# Reading a nanobody interface on D-ribose pyranase

A phenylalanine on a helix is the only aromatic side chain in our site on D-ribose pyranase from Vibrionaceae. The site also takes in loops and a strand, and our binder is a nanobody.

Target sequence: MLKHIDPLLNAELLFALQNMGHGDRLAIVDANFPARSHAQFCHISLPGVNASQVLSSVLKHFPLDAFTETPMWIMAEDGSAQPTDAASDFFEVKRNSEEAKYSTELMDRQEFYTATRGCQLVISTNDMRPYACMILQKGVIFD

Starting nanobody: EVQLVESGGGVVQPGGSLRLSCVASRIIIRNNIMAWYRQTPGNQRDWLATIVATGRTYYADSVKGRFTVSRDNAKNTVYLQMNSLRPEDTALYYCRDLDWDYWGQGTLVTVSS

All structures here are computer models, and their binding effects are predicted, not measured. Numbering is sequential along each chain, not an antibody scheme.

Initially, the binder's I33, L98 and D99 surround that phenylalanine, target F91, while CDR2 lies along target E105 and L106. Each step alters the current lead, the best design so far.

## Step 1: I33Q and R96E

The binder carrying I33Q and R96E is predicted to greatly underperform the starting design, which remains the lead. In CDR1, I33 rests against target F91, T104, E105 and L106, while CDR3's R96 only grazes target P83. The variant cannot be placed reliably, so its contacts are unknown. A polar glutamine may suit this partly hydrophobic patch poorly, but the charge reversal could also be responsible.

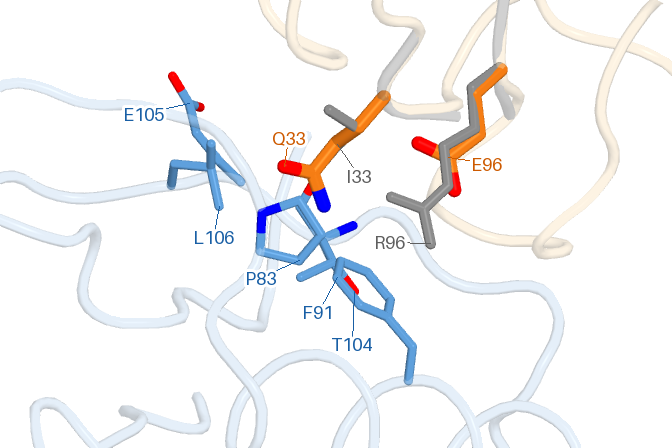
I33Q and R96E laid onto the earlier pose near target P83, F91 and L106, with old side chains gray, new ones orange and target residues blue. Each close-up shows one of several predicted models, with close polar atoms joined by dashes; the text follows the consensus of the predictions, so the two can differ.

## Step 2: V52T and Y58F

If V52T and Y58F are engineered into CDR2, the target is expected to find a tighter partner. Threonine keeps valine's branched shape but adds a hydroxyl, which hydrogen-bonds to target E105; it also reaches L106. F58 stays against target A81 and trades tyrosine's bond to the L106 backbone for nonpolar contact. Either change could help, and both are kept.

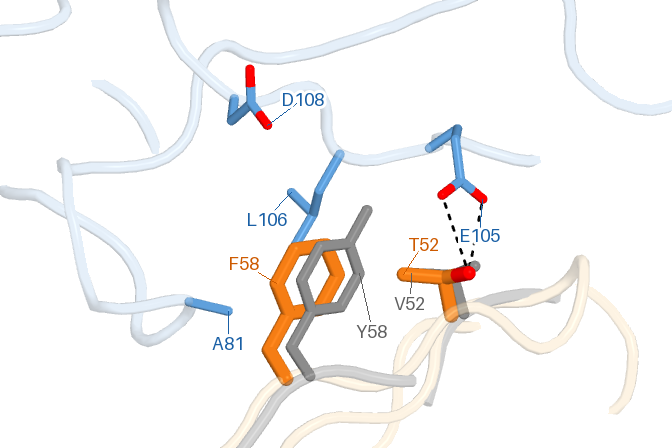
V52T and Y58F beside target A81, E105 and L106.

## Step 3: N31R and A53P

Evaluating N31R with A53P suggests better binding, making this the current lead. In CDR1, R31 retains only the backbone hydrogen bond to target S103. In CDR2, P53 settles against target T70, where alanine merely brushed S103 and E105, and neighbouring T54 gains a backbone bond to target E105. Proline may steady the loop, though its effect is not isolated.

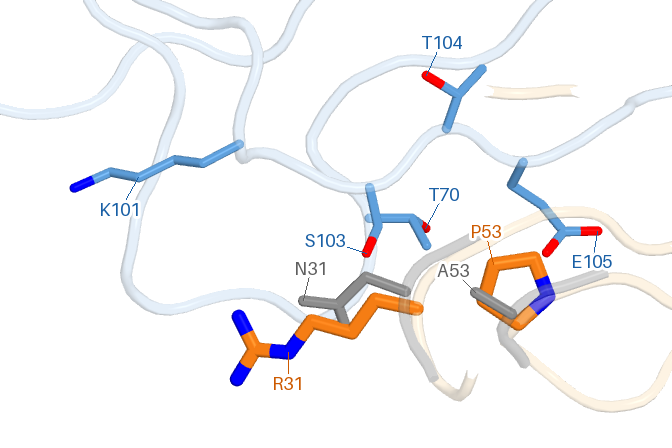
N31R and A53P near target T70, S103 and E105.

## Step 4: T54N and D99E

With T54N and D99E, the binder roughly matches the current lead in predicted binding, and neither is kept. N54 preserves threonine's bonds to target E105 and adds one to T70. In CDR3, E99 retains the salt bridge to target K94 and backbone bond to R95, while reaching F91 and T104. Extra contacts need not mean a better design.

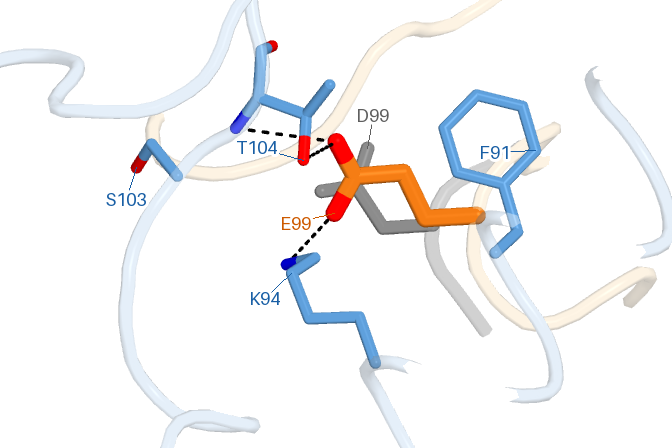
D99E among target F91, K94 and T104.

## Step 5: P53A and F58Y

Introduce P53A and F58Y, and the target should find an essentially unchanged partner in the model. Alanine loses proline's close fit against target T70. Y58 gains a hydrogen bond to target D108 but leaves L106, and the binder's D99 loses its bridge to target K94. Gains and losses may cancel; the lead stands.

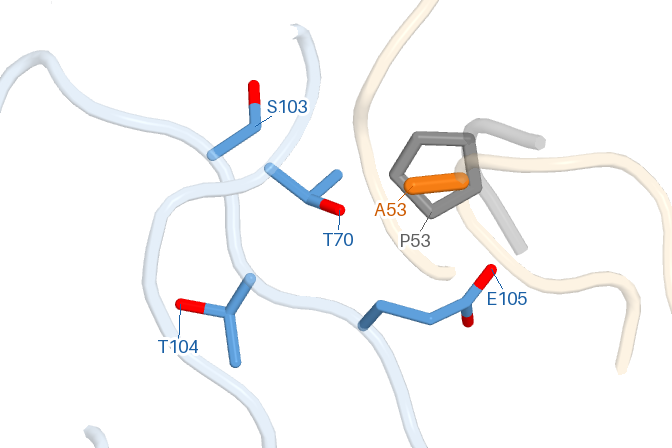
P53A near target T70, T104 and E105.

## Step 6: R31L and R56S

Calculations on R31L with R56S suggest poorer binding, so both are dropped. L31 keeps the backbone bond to target S103. In CDR2, however, short, neutral serine cannot replace arginine's salt bridge to target E111 or its bond to the L106 backbone. That loss is the more visible explanation.

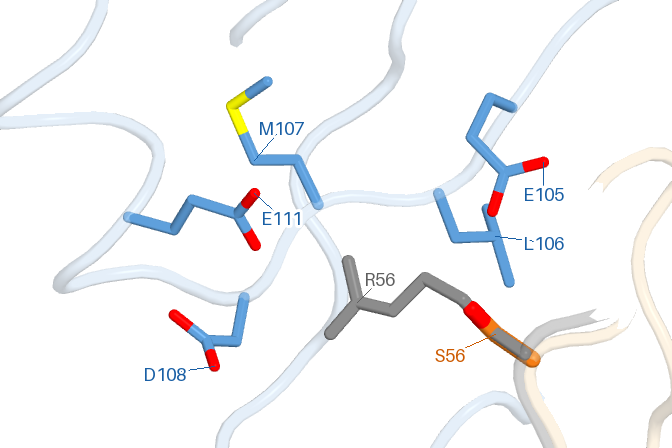
R56S near target E105, L106 and E111.

## Step 7: P53V and R56S

The binder carrying P53V and R56S is predicted to underperform the current lead, which stays. Valine keeps proline's contact with target T70 and adds E69, but S56 has no lasting partner. The binder's I33 also leaves target F91, and F58 leaves L106. A second decline with R56S strengthens the case for arginine.

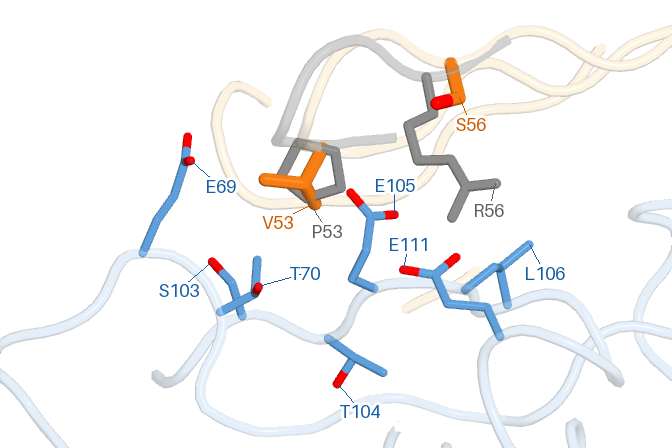
P53V and R56S with target E69, T70, L106 and E111.

## Step 8: R31L and D99N

With R31L and D99N built in, the target is expected to find a looser partner, and the lead is unchanged. L31 again preserves the bond to target S103. N99 touches target F91 and keeps the backbone bond to R95, but a neutral amide cannot form aspartate's salt bridge with K94. Charge may matter here, although R31L could contribute.

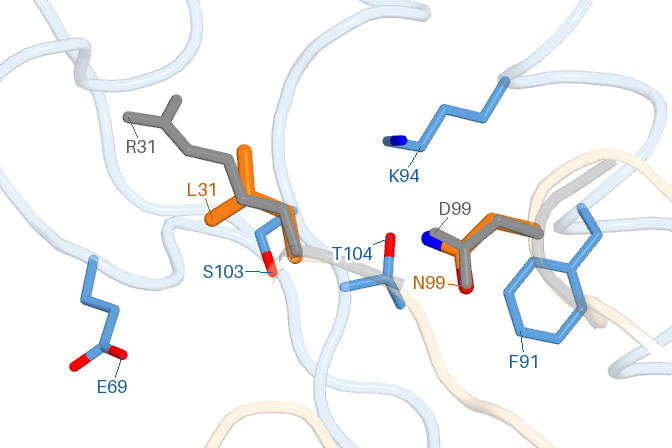
D99N and R31L near target F91, K94 and S103.

## Step 9: R31Y and F58K

Modelling R31Y with F58K suggests weaker binding, so neither advances. Y31 maintains the backbone bond to target S103. K58 still touches target A81 and forms a salt bridge with D108, but gives up L106. An exposed charge pair may be poor compensation for a ring's nonpolar contact.

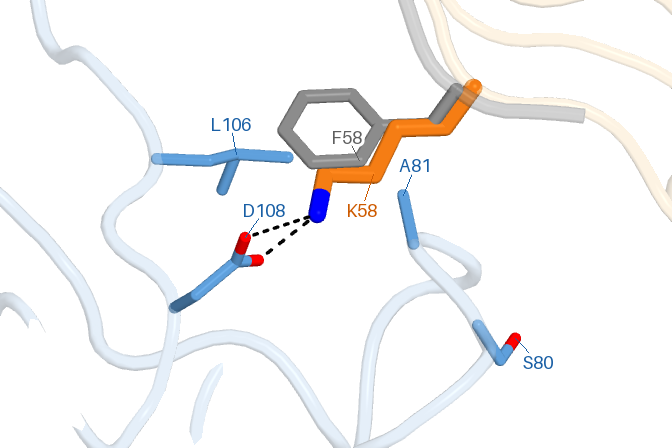
F58K near target A81, L106 and D108.

## Step 10: N32V and F58Y

Carrying N32V and F58Y, the binder outperforms the current lead in predicted binding and replaces it. Y58 hydrogen-bonds to target D108 and, unlike in step 5, keeps both A81 and L106. Neither asparagine nor valine at CDR1 position 32 contacts the target consistently, so contacts cannot explain any contribution from N32V.

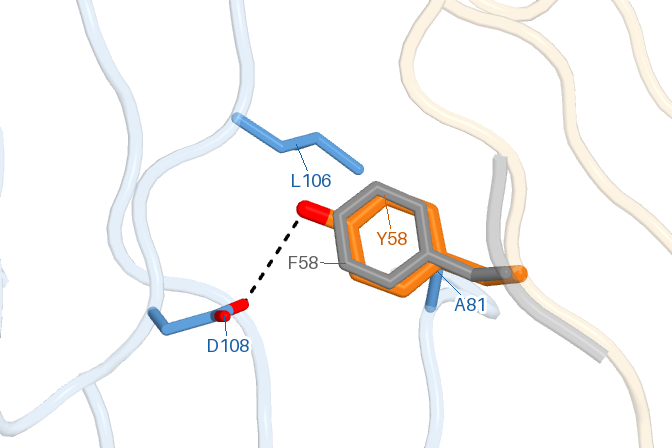
F58Y with target A81, L106 and D108.

## Step 11: P53R and R56L

Engineer in P53R and R56L, and the target is predicted to find a much looser partner. R53 goes beyond proline's T70 contact, bonding to target E69, T70, T104 and E105. Yet L56 abandons arginine's bridges to target E105 and E111 and its bond to L106. The binder's R31 also loses its bond to target S103, and D99 its bridge to K94. The new bonds apparently cannot compensate, and the lead stays.

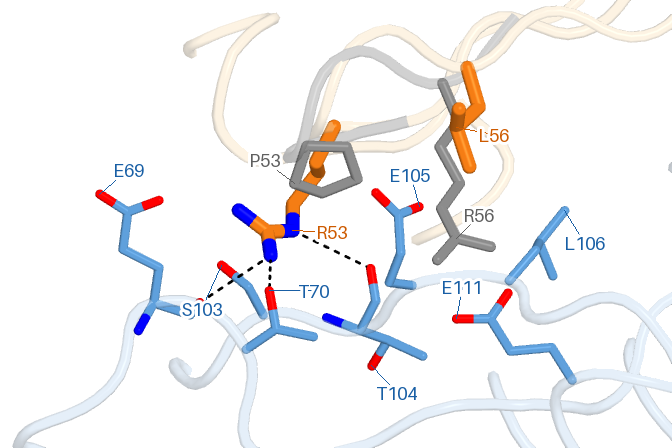
P53R and R56L among target E69, T70, E105 and E111.

## Step 12: T52S and Y58T

Assessing T52S with Y58T suggests poorer binding; both are discarded. Serine keeps the hydrogen bond to target E105 but loses threonine's snug fit against E105 and L106. T58 retains A81 while losing L106 and D108, and the binder's R56 releases the L106 backbone. Smaller side chains seem to leave target L106 poorly covered.

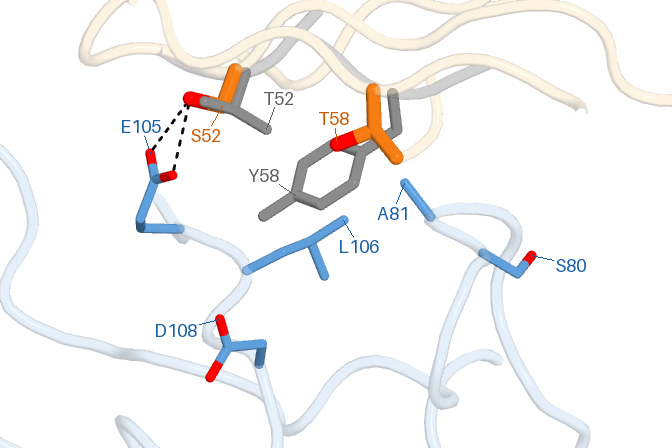
Y58T and T52S near target A81, E105, L106 and D108.

## Step 13: T50G and Y58F

The binder bearing T50G and Y58F is predicted to roughly match the current lead, which is retained. In CDR2, glycine gives up most of threonine's contact with target A81. F58 leaves target L106 and D108 to lie along G79, S80 and A81, while the binder's P53 gains target S103 and T104. These new contacts may offset the losses.

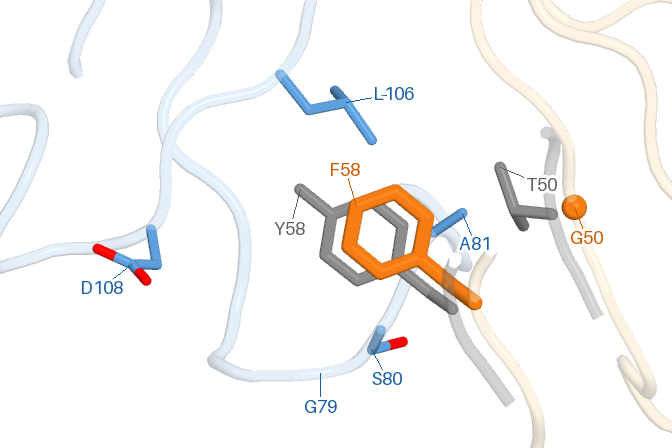
Y58F and T50G beside target G79, S80 and A81.

## Step 14: Y58Q and L98P

If Y58Q and L98P are introduced, the target is expected to find a far looser partner, so the lead holds. Q58 touches target S80 and bonds to the A81 backbone, losing L106 and D108. In CDR3, P98 keeps target P83 but loses F91, and the binder's D99 no longer bridges to target K94. Proline may distort this loop, though both changes remove hydrophobic contact.

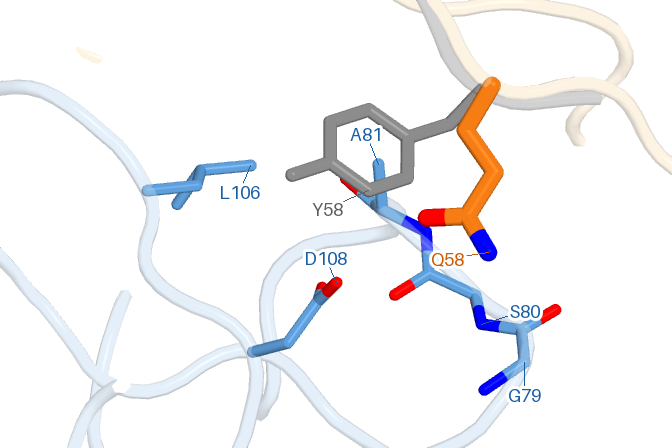
Y58Q near target S80, A81, L106 and D108.

## Step 15: T54S and Y58K

Computing T54S with Y58K suggests poorer binding, and neither is adopted. Serine preserves the hydrogen bonds to target E105 but loses threonine's close packing there. As in step 9, K58 bridges to target D108 while losing L106, again suggesting that charge cannot replace the ring.

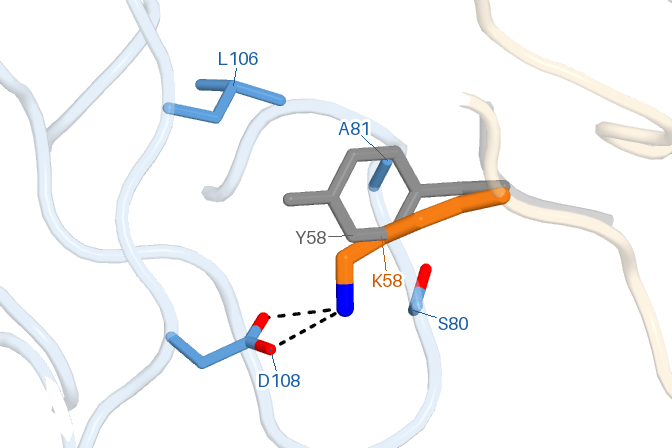
Y58K near target A81, L106 and D108.

## The resulting design

The best design comes from step 10. It differs from the start by N31R, N32V, V52T and A53P, with Y58 restored. Its modelled interface is confident, and its predicted binding is far better than the start's.

Final nanobody: EVQLVESGGGVVQPGGSLRLSCVASRIIIRRVIMAWYRQTPGNQRDWLATITPTGRTYYADSVKGRFTVSRDNAKNTVYLQMNSLRPEDTALYYCRDLDWDYWGQGTLVTVSS

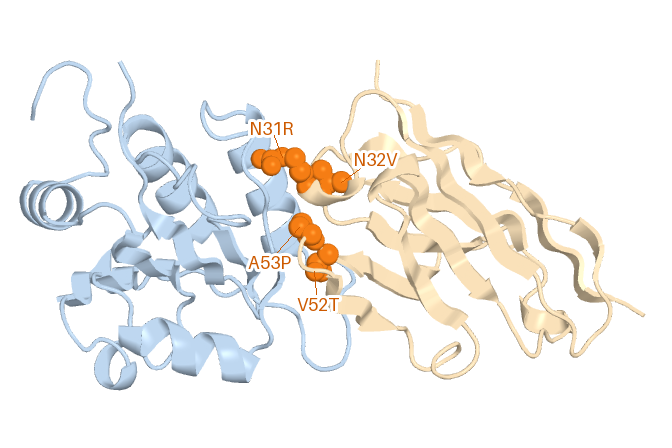
The final complex, with the target pale blue, the binder pale orange and side chains that differ from the start as orange spheres.

## What this target wants

Because changes came in pairs, individual preferences are inferences. In CDR2, the predictions favor threonine at 52 and a hydrogen-bonding residue at 54 facing target E105, with arginine at 56 reaching E105 and E111. Position 58 suits an aromatic ring, tyrosine or phenylalanine, near target A81 and L106. Proline at 53 fits against target T70, though it may be dispensable.

Around target F91, the models favor hydrophobic I33 and L98, plus an acidic residue at 99 facing target K94. Binder W47 and W100 add contact but were never varied. R31 bonds through its backbone, yet every variant replacing it is predicted to bind worse.

The predictions argue against removing the charge at 56 or 99, replacing the ring at 58 with a polar or charged side chain, and sacrificing hydrophobic contact with target F91.